# Editing a nanobody against the Thoeris protein ThsB

The target is a bacterial Thoeris protein, the TIR-like domain-containing protein ThsB.

Target sequence: MTRKVFFSFHYEPDIQRAHVVRNSWVTKKDREQAGFFDSSVFEAKKRTSDDAIATFLKAGLQGASVTCVLTGAQTAYREWVRYEILQSFKDGRGLINVAIHTISNLKGLKTTAGANPLSLLGGEVKGDTLHFKEHNGSKWVWTSRVKSMPLAGVAYDLGGRSNFTFDQLFPSFEWSSDGGYDNLGTWVEDAAQAAGR

Starting nanobody, numbered sequentially rather than by an antibody scheme: EVKLVESGGGLVQPGGSLRLSCAASGSISNLLDMGWYRQTPGKQRDLVADIYISGLIFYGDSVKGRFTISRDNTKNTVYLQMNSLKPEDTAVYYCYGNSIFGNGYWGQGTQVTVSS

A model of the two together, with the target as the first chain:
């Protein structure tokens, strides 16, 4: 089955590492029809309206079965990466995190490990409603850009949790040590199936 | 949507040269990158070259120094100059383009054969 993957990453510092991952995705046989979205380009451009950017990114996420966050040193703190993760959860899309700091850039340089963006996002159940939260570096705050949702609409088994971070629900991998070249396809398929896709 | 049309393939002797081109048409204003992959029977596709609208360029290891990719944004056309061709370069060469919306597009492929 051909899978469409939305790759979410921090464009300026990480595009060369992200290209290695995208290349491994598009070169495999059952992925010829796969699309993927390089969404962080807008973080490098001027923004005139946050609502317009959110609408644009929501449209870009449509049709993707899985959102794959490619995590470098500062990825977890990018507001639009966080938006893509939260909106993917809300839309019932598969989610995985792949750390890419060990992939060399064109000059042969690696970067430092960044925080797992899934560990800085979460949810709390209040009555019949799931509310989203994010860590701002000092404390947890409620998200403003992605609104709460009915608990009945959540695609994932929360495992009885009423308070969670996304890393408790979704897997994280490291590209080099976890054999990402060979295993990205399996990771994506497992994530899609877990989301009922 | 986006249509990619390759040209320039053919038969060439080892040490020779070919130039491939790929023209994009349709809803092309949002193409982020265009490039070339190649495939031999029974193997997966391999990156040959990829060029982003910013000018950032990637090459496959086996073609570095021999192949040159360029892009004419006014014509939405990417070119691949292939020099010092070897029998190992024999493959179907596919144009590939990717939009900023995550849609990937493939051409139909053009055969390049390097044979004495």
């Amino acid at each position: 089955m051909t899978r469409k993957v939305f790759f979410s990453f921090h464009y300026e510092p990480d595009i060369q590492r992200a290209h290695v991952v995208r290349n491994s995705w598009v070169t495999k046989k059952d992925r010829e029809q796969a699309g993927f979205f390089d969404s962080s380009v807008f973080e490098a451009k001027k923004r005139t309206s946050d609502d317009a950017i959110a609408t644009f990114l929501k449209a870009g996420l449509q049709g993707a079965s899985v959102t794959c966050v490619l995590t470098g040193a500062q990825t977890a703190y990018r507001e639009w990466v966080r938006y893509e993760i939260l909106q993917s959860f809300k839309d019932g899309r598969g989610l995985i995190n792949v750390a890419i700091h060990t992939i060399s850039n064109l000059k042969g340089l690696k970067t430092t490990a960044g925080a797992n963006p899934l560990s800085l996002l979460g949810g709390e159940v209040k009555g019949d409603t799931l509310h989203f939260k994010e860590h701002n570096g000092s404390k947890w705050v409620w998200t403003s850009r992605v609104k709460s949702m009915p608990l009945a609409g959540v695609a994932y088994d929360l495992g009885g949790r009423s308070n969670f971070t996304f890393d408790q629900l979704f897997p994280s991998f490291e590209w080099s040590s976890d054999g990402g070249y060979d295993n990205l396809g399996t990771w994506v398929e497992d994530a899609a199936q877990a989301a009922g896709r | 949507e986006v249509k990619l049309v390759e040209s320039g393939g053919g038969l060439v002797q080892p040490g020779g040269s070919l130039r491939l081109s790929c023209a994009a048409s349709g809803s092309i204003s949002n193409l982020l990158d265009m490039g070339w992959y190649r495939q031999t029977p029974g193997k997966q596709r391999d990156l040959v070259a990829d060029i982003y609208i910013s000018g950032l360029i990637f090459y496959g290891d086996s073609v570095k120094g021999r192949f040159t990719i360029s892009r004419d944004n006014t014509k939405n056309t990417v070119y691949l100059q292939m020099n010092s061709l070897k029998p190992e370069d024999t493959a179907v060469y596919y144009c590939y383009g990717n939009s900023i919306f995550g849609n990937g597009y493939w051409g139909q492929g053009t055969q390049v054969t390097v044979s004495s």

Every structure here is a computed model of binder and target, and every outcome is a prediction from those models, not a measurement.

Round 1. Is the F58N variant predicted to bind less or more avidly than the reference, meaning the best design so far (here, the starting nanobody)? Result: Far less avidly. In the binder's CDR2, Phe58 rests against target Gln16, His19 and Leu106. With asparagine, the nanobody cannot be placed reliably on the target. A small polar amide probably cannot cover this patch as the ring does. The edit is dropped.

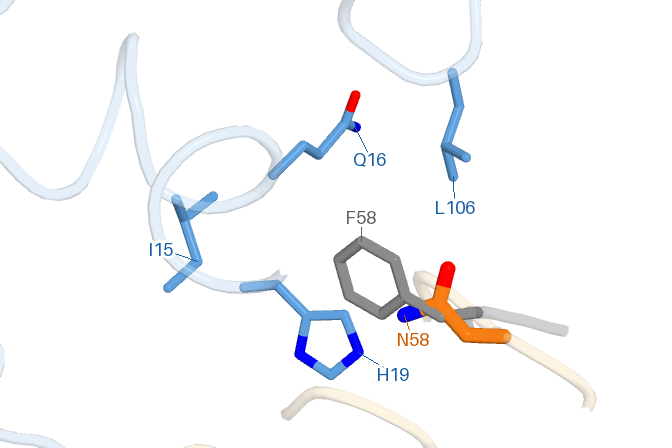
F58N beside target Gln16, His19 and Leu106, with the old side chain gray, the new one orange and target residues blue. Here and below, any dashes link polar atoms that lie close in one sampled model; a bond that most other predictions lack is treated as absent in the text.

Round 2. Which better describes the Y52K variant: a stronger predicted binder than the reference, or a weaker one? Result: A much weaker one. Tyr52 in CDR2 lies against target Ile15 and His19 and hydrogen-bonds to Arg22. The lysine variant yields no dependable complex, plausibly because it removes the ring and brings a positive charge near that arginine. Tyr52 stays.

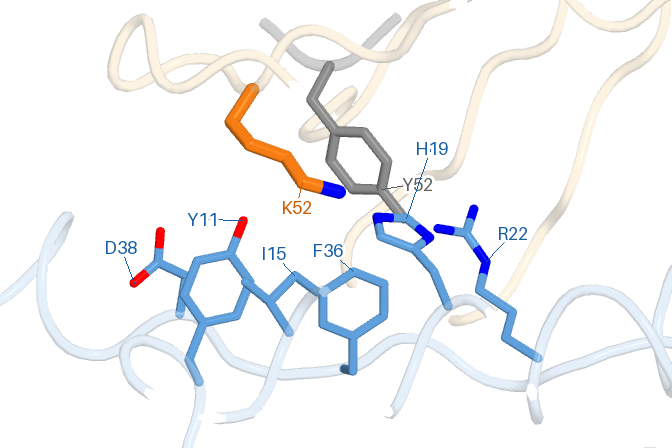
Y52K among target Ile15, His19, Arg22 and Phe36.

Round 3. Do F58T and G102E together make a better predicted binder? Result: No, a far worse one. Threonine replaces the ring covering target Gln16, His19 and Leu106, while glutamate adds bulk and charge where CDR3's Gly102 grazes target Lys4 and Gly35. The binding arrangement becomes uncertain. Given round 1, losing the ring may be enough to explain this. Neither edit is kept.

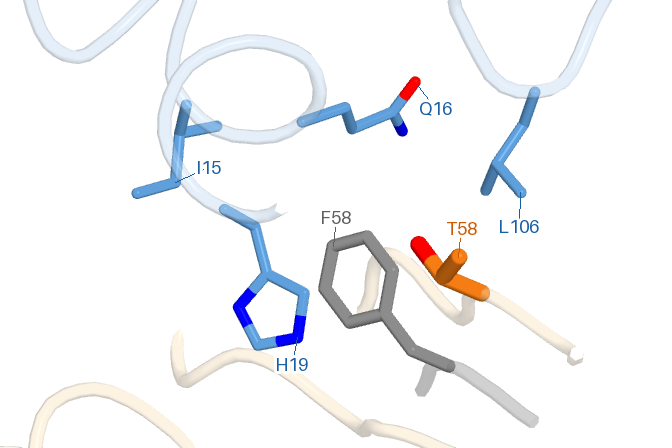
F58T beside target Gln16, His19 and Leu106.

Round 4. Weaker or stronger in the models: the binder with G102V and G104P? Result: Much weaker. Binder Gly102 only brushes the target and Gly104 has no consistent partner, yet replacing both leaves no trustworthy complex. Lost contacts do not explain this; CDR3 may need glycine's small size or backbone freedom. Both glycines remain.

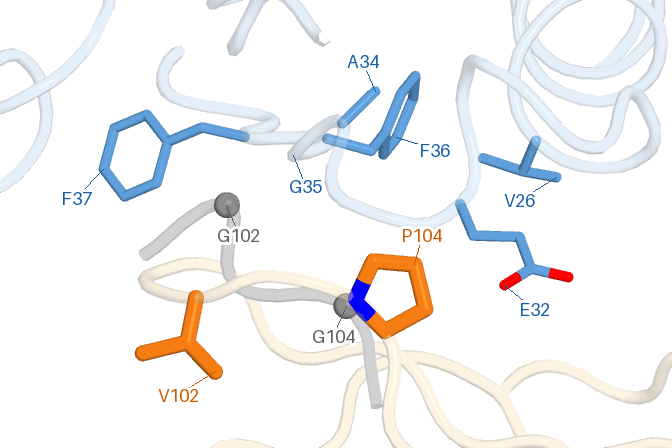
G102V and G104P near target Val26, Ala34, Gly35 and Phe36.

Round 5. How does the variant with D50S and N98I compare with the reference in predicted affinity? Result: It falls short. Asp50 in CDR2 hydrogen-bonds to target His19, and Asn98 in CDR3 lightly touches target Arg22 and Phe36. The variant has no clear placement. Serine may be too short to keep the bond, or isoleucine a poor neighbor for arginine. Both edits are dropped.

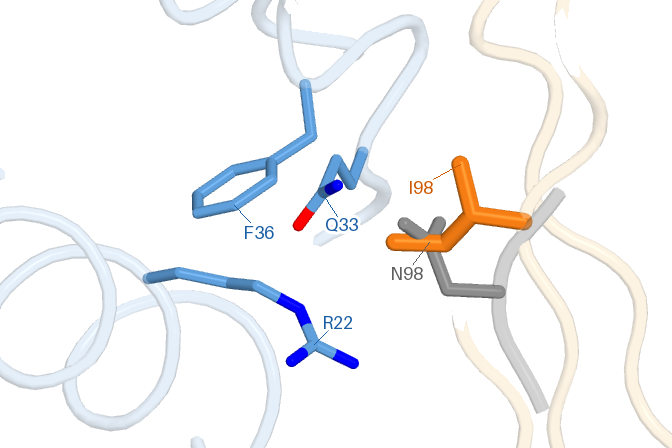
N98I near target Arg22, Gln33 and Phe36.

Round 6. Is predicted binding better, worse or the same with L32N and N98Q? Result: Better. In CDR1, Leu32 sits against target Val41, whereas Asn32 only skims Val41 and Asp38. Binder Gln98 turns asparagine's faint contacts into a hydrogen bond to target Arg22 and packing against Phe36, although binder Ile100 loses target Phe42. Glutamine's extra reach is a plausible benefit, but neither edit is tested alone. This variant becomes the reference.

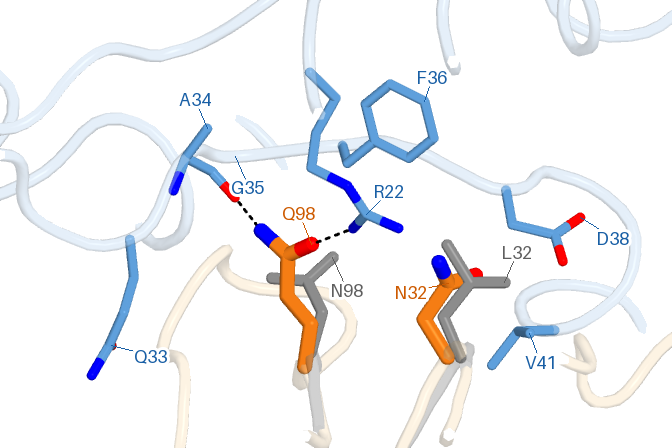
N98Q and L32N with target Arg22, Phe36, Asp38 and Val41.

Round 7. Is the variant with D33Q and Q98M expected to bind less or more avidly than the reference? Result: Far less avidly. Target Arg22 forms a salt bridge with CDR1's Asp33 and a hydrogen bond with binder Gln98. The edits remove the charge from one partner and the amide from the other, which may be why no convincing complex emerges. The reference stands.

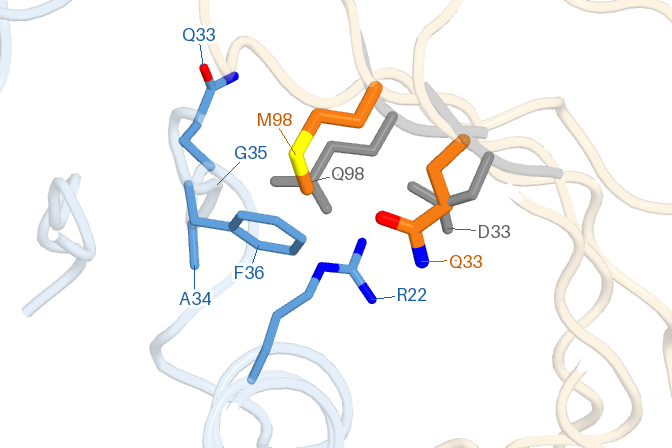
Q98M and D33Q around target Arg22, Gln33 and Phe36.

Round 8. Which describes the variant with Q98R and G104N: a stronger predicted binder, or a weaker one? Result: A far weaker one. In the reference, binder Gln98 engages target Arg22 and Phe36, and the backbone of binder Gly104 now hydrogen-bonds to target Gln33. The variant's position is unresolved. Repulsion between arginines and strain from replacing glycine are both possible causes. Neither edit is kept.

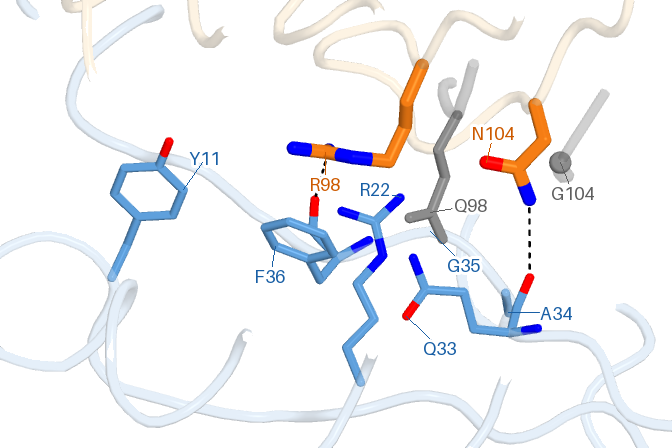
Q98R and G104N near target Arg22, Gln33 and Phe36.

Round 9. Does F58L make this a better binder in the models? Result: No, a much worse one. Leucine keeps a hydrophobic side chain where binder Phe58 meets target Gln16, His19 and Leu106, but gives no reliable fit. Hydrophobicity alone seems insufficient, and the patch probably needs a broad, flat ring. Phe58 stays.

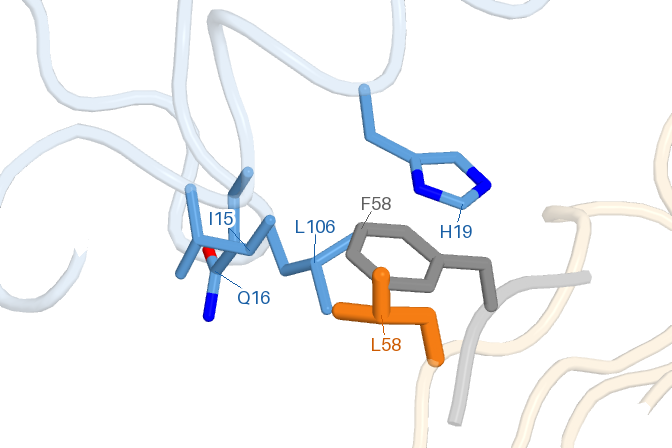
F58L beside target Gln16, His19 and Leu106.

Round 10. Weaker or stronger, by prediction: the binder with F101I? Result: Stronger. Phe101 in CDR3 covers Phe56, Ala59 and Gly60 on a target helix, while Ile101 keeps only Phe56. Elsewhere, binder framework Arg45 gains packing and a backbone-to-backbone hydrogen bond with target Thr27, and binder Gln98 bonds to the backbone of target Phe36. The smaller, branched side chain may let the rest of the nanobody settle more closely. F101I joins the reference.

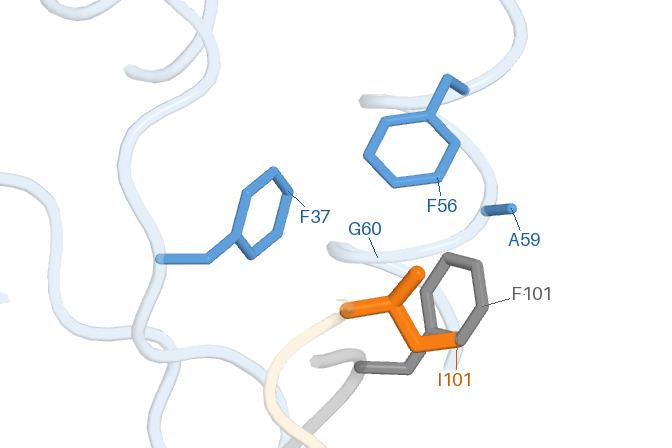
F101I facing target Phe56, Ala59 and Gly60.

Round 11. How does predicted affinity with I57L and F58Y compare with that of the reference? Result: It falls far short. Either residue at binder position 57 just grazes target Leu106, and Tyr58 keeps phenylalanine's contacts with target Gln16, His19 and Leu106. Binder framework Trp106 loses its packing against target Val26, but the local contacts do not explain so large a decline. Both edits are dropped.

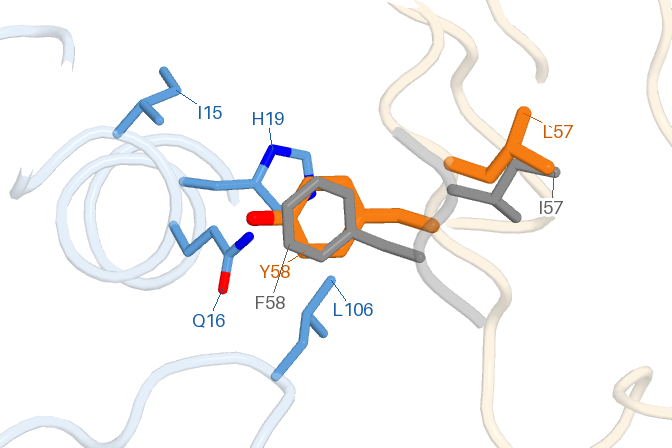
F58Y and I57L beside target Gln16, His19 and Leu106.

Round 12. Is the variant with S54R and I100L better, worse or the same for predicted binding? Result: Better. Ser54 in CDR2 has no lasting contact, whereas Arg54 reaches target Asp38, lying against it and forming a salt bridge. Binder Ile100 brushes target Phe37, and Leu100 also brushes Phe56. Binder Asn32 gains a hydrogen bond to the target's Phe36 backbone, binder Tyr52 gains one to Arg22, and binder Ile101 now meets Ala59. The new charge pair is a likely contributor, though its effect is not isolated. Both edits enter the reference.

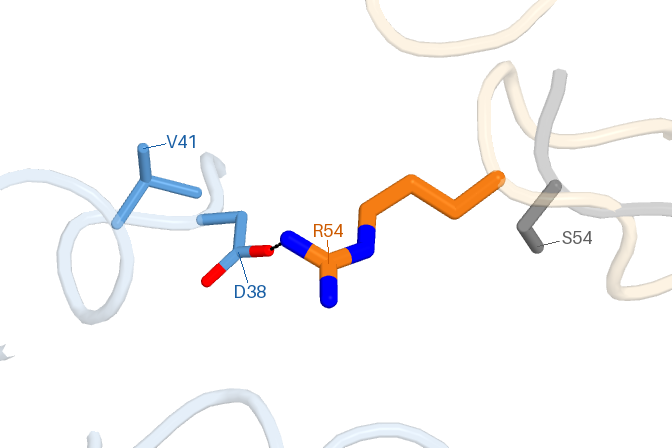
S54R near target Asp38 and Val41.

Round 13. With Y52F and I101F, is the nanobody predicted to bind less or more avidly? Result: Less avidly. Lacking the hydroxyl, binder Phe52 loses tyrosine's hydrogen bonds to target His19 and Arg22, and trades contact with Phe36 for Tyr11. Binder Phe101 keeps the helix contacts but loses Ile101's backbone bond to target Gly35. Binder Tyr96 loses its bond to target Gln33 and binder Gln98 its hold on Phe36, although binder Leu47 gains contact with His19. The thinner polar network probably matters. Neither edit is kept.

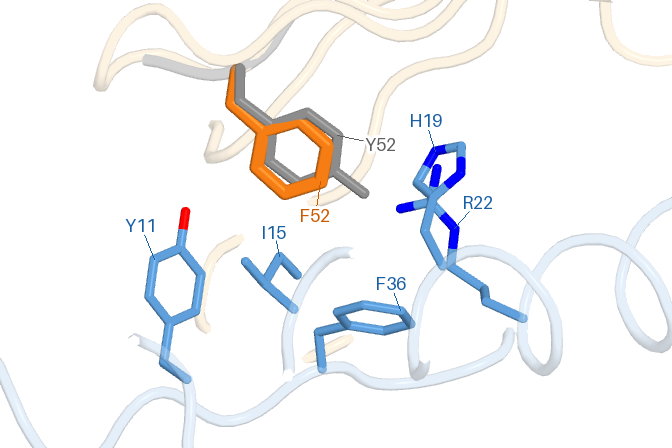
Y52F among target Tyr11, Ile15, His19, Arg22 and Phe36.

Round 14. Which describes the variant with Y96P and I101L: a stronger or a weaker predicted binder? Result: A much weaker one. Proline removes the hydrogen bond from CDR3's Tyr96 to target Gln33, and binder Leu101 loses target Gly35 and Ala59. Binder Tyr52 no longer packs against His19, and binder Gln98 releases Phe36. New contacts, including a salt bridge from binder Arg54 to target Glu12, do not compensate. Proline may distort the base of the loop, though leucine could also contribute. The reference stands.

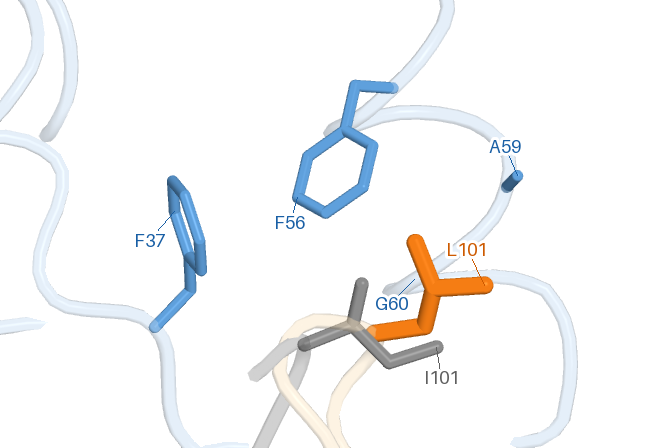
I101L facing target Phe56, Ala59 and Gly60.

Round 15. Are D33F and L56G predicted to make a better binder? Result: No, a far worse one. Phenylalanine cannot replace binder Asp33's salt bridge to target Arg22, and glycine removes the CDR2 side chain resting on target Ile15. Either loss could explain why the models settle on no credible arrangement. Both edits are dropped.

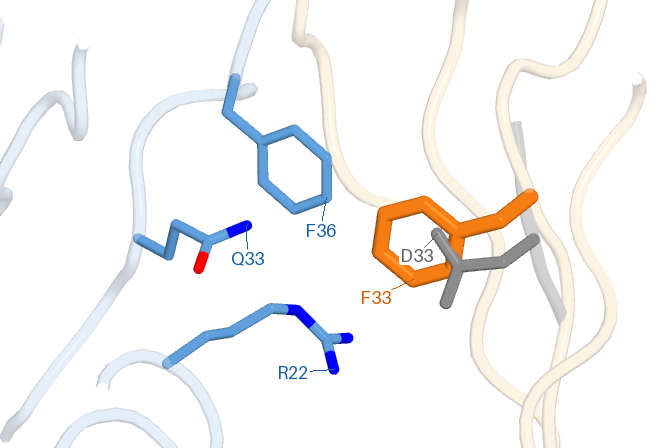
D33F near target Arg22, Gln33 and Phe36.

Round 16. Weaker or stronger, as computed: the binder with D33K and R54F? Result: Far weaker. The edits remove the salt bridges from binder Asp33 to target Arg22 and from binder Arg54 to target Asp38, and the variant cannot be positioned with confidence. Lysine may also repel Arg22, compounding the loss of matched charges. The reference is unchanged.

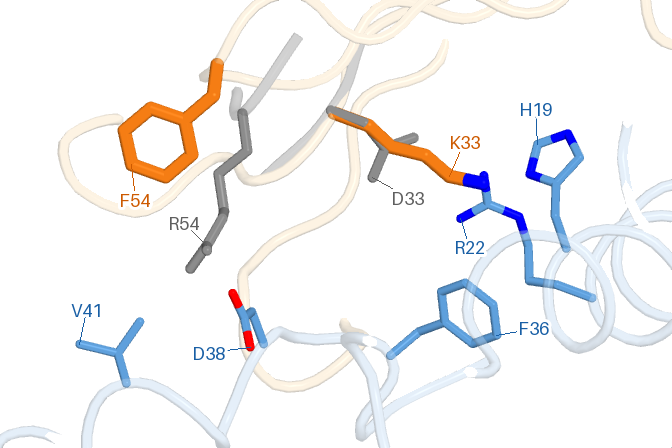
R54F and D33K near target Arg22 and Asp38, with the variant laid onto the earlier design's pose.

Round 17. How does the variant with Q98M and L100I compare in expected affinity? Result: It falls short of the reference. Binder Gln98 hydrogen-bonds to target Arg22, Gln33 and the Phe36 backbone, while Met98 only packs against Arg22, Ala34 and Phe36. Binder position 100 stays in light contact, and binder Asn32, Tyr52 and Tyr96 also lose hydrogen bonds. This suggests that the site prefers an amide to nonpolar bulk, although L100I may share responsibility. Neither edit is kept.

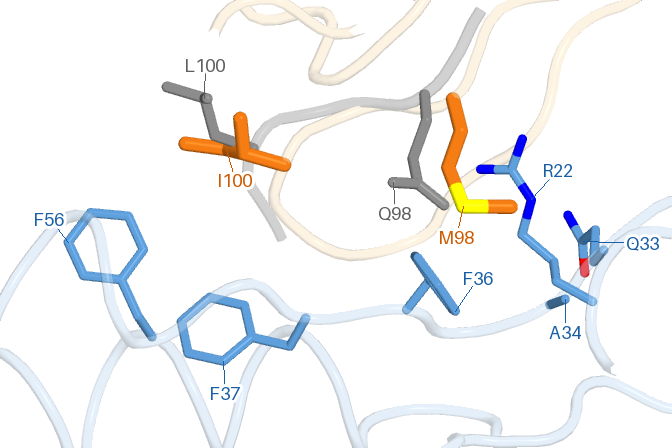
Q98M and L100I with target Arg22, Gln33, Phe36 and Phe37.

Round 18. Is predicted binding better, worse or the same with S29D? Result: About the same. Neither serine nor aspartate at this CDR1 position makes sustained contact with the target, so the added charge probably has little to act on. Ser29 stays.

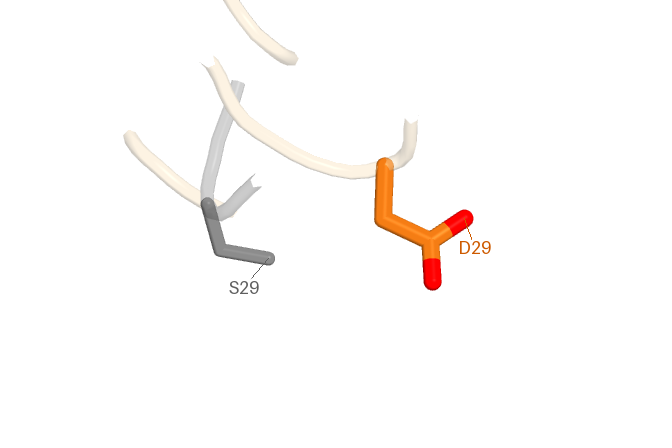
S29D, with the old binder laid onto the new pose and no target residue close enough to draw.

The best design overall comes from round 12 and carries L32N, S54R, N98Q, I100L and F101I. It is predicted to bind far better than the starting nanobody, with moderate confidence in its modelled interface.

Final sequence: EVKLVESGGGLVQPGGSLRLSCAASGSISNLNDMGWYRQTPGKQRDLVADIYIRGLIFYGDSVKGRFTISRDNTKNTVYLQMNSLKPEDTAVYYCYGQSLIGNGYWGQGTQVTVSS

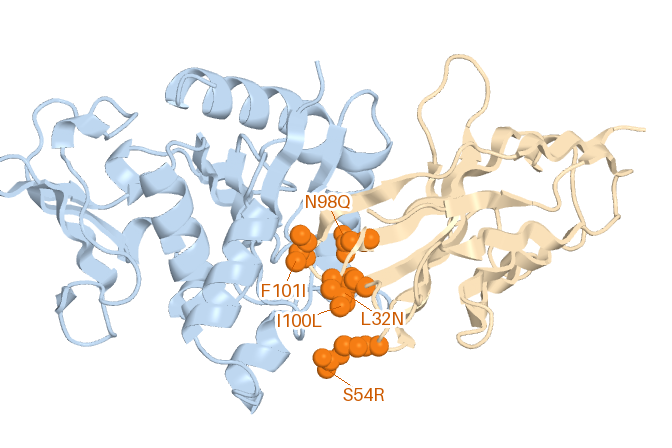
The final complex, with the target pale blue, the binder pale orange and side chains that differ from the start as orange spheres.

The predictions favor a binder that surrounds target Arg22 with acidic and polar partners: Asp33 and Asp50 for salt bridges, and Tyr52 and Gln98 for hydrogen bonds. Along the same target helix, they favor binder Tyr52 and Phe58 as rings against His19, with Leu56 beside target Ile15. Binder position 101 does better with isoleucine than phenylalanine against target Phe56. Single edits support the choices at 52, 58 and 101; the others rest on paired edits and contacts.

Around this core, the favored design pairs Arg54 with target Asp38, Asn32 and Gln98 with the target's Phe36 backbone, and Tyr96 with target Gln33. Its framework also takes part, with Tyr37, Arg45 and Trp106 meeting the target around Val26 and Thr27. The predictions argue against losing the binder's rings at 52 or 58, removing the acid at 33, putting positive charge at 33, 52 or 98, and introducing proline or replacing glycines at the CDR3 positions tried.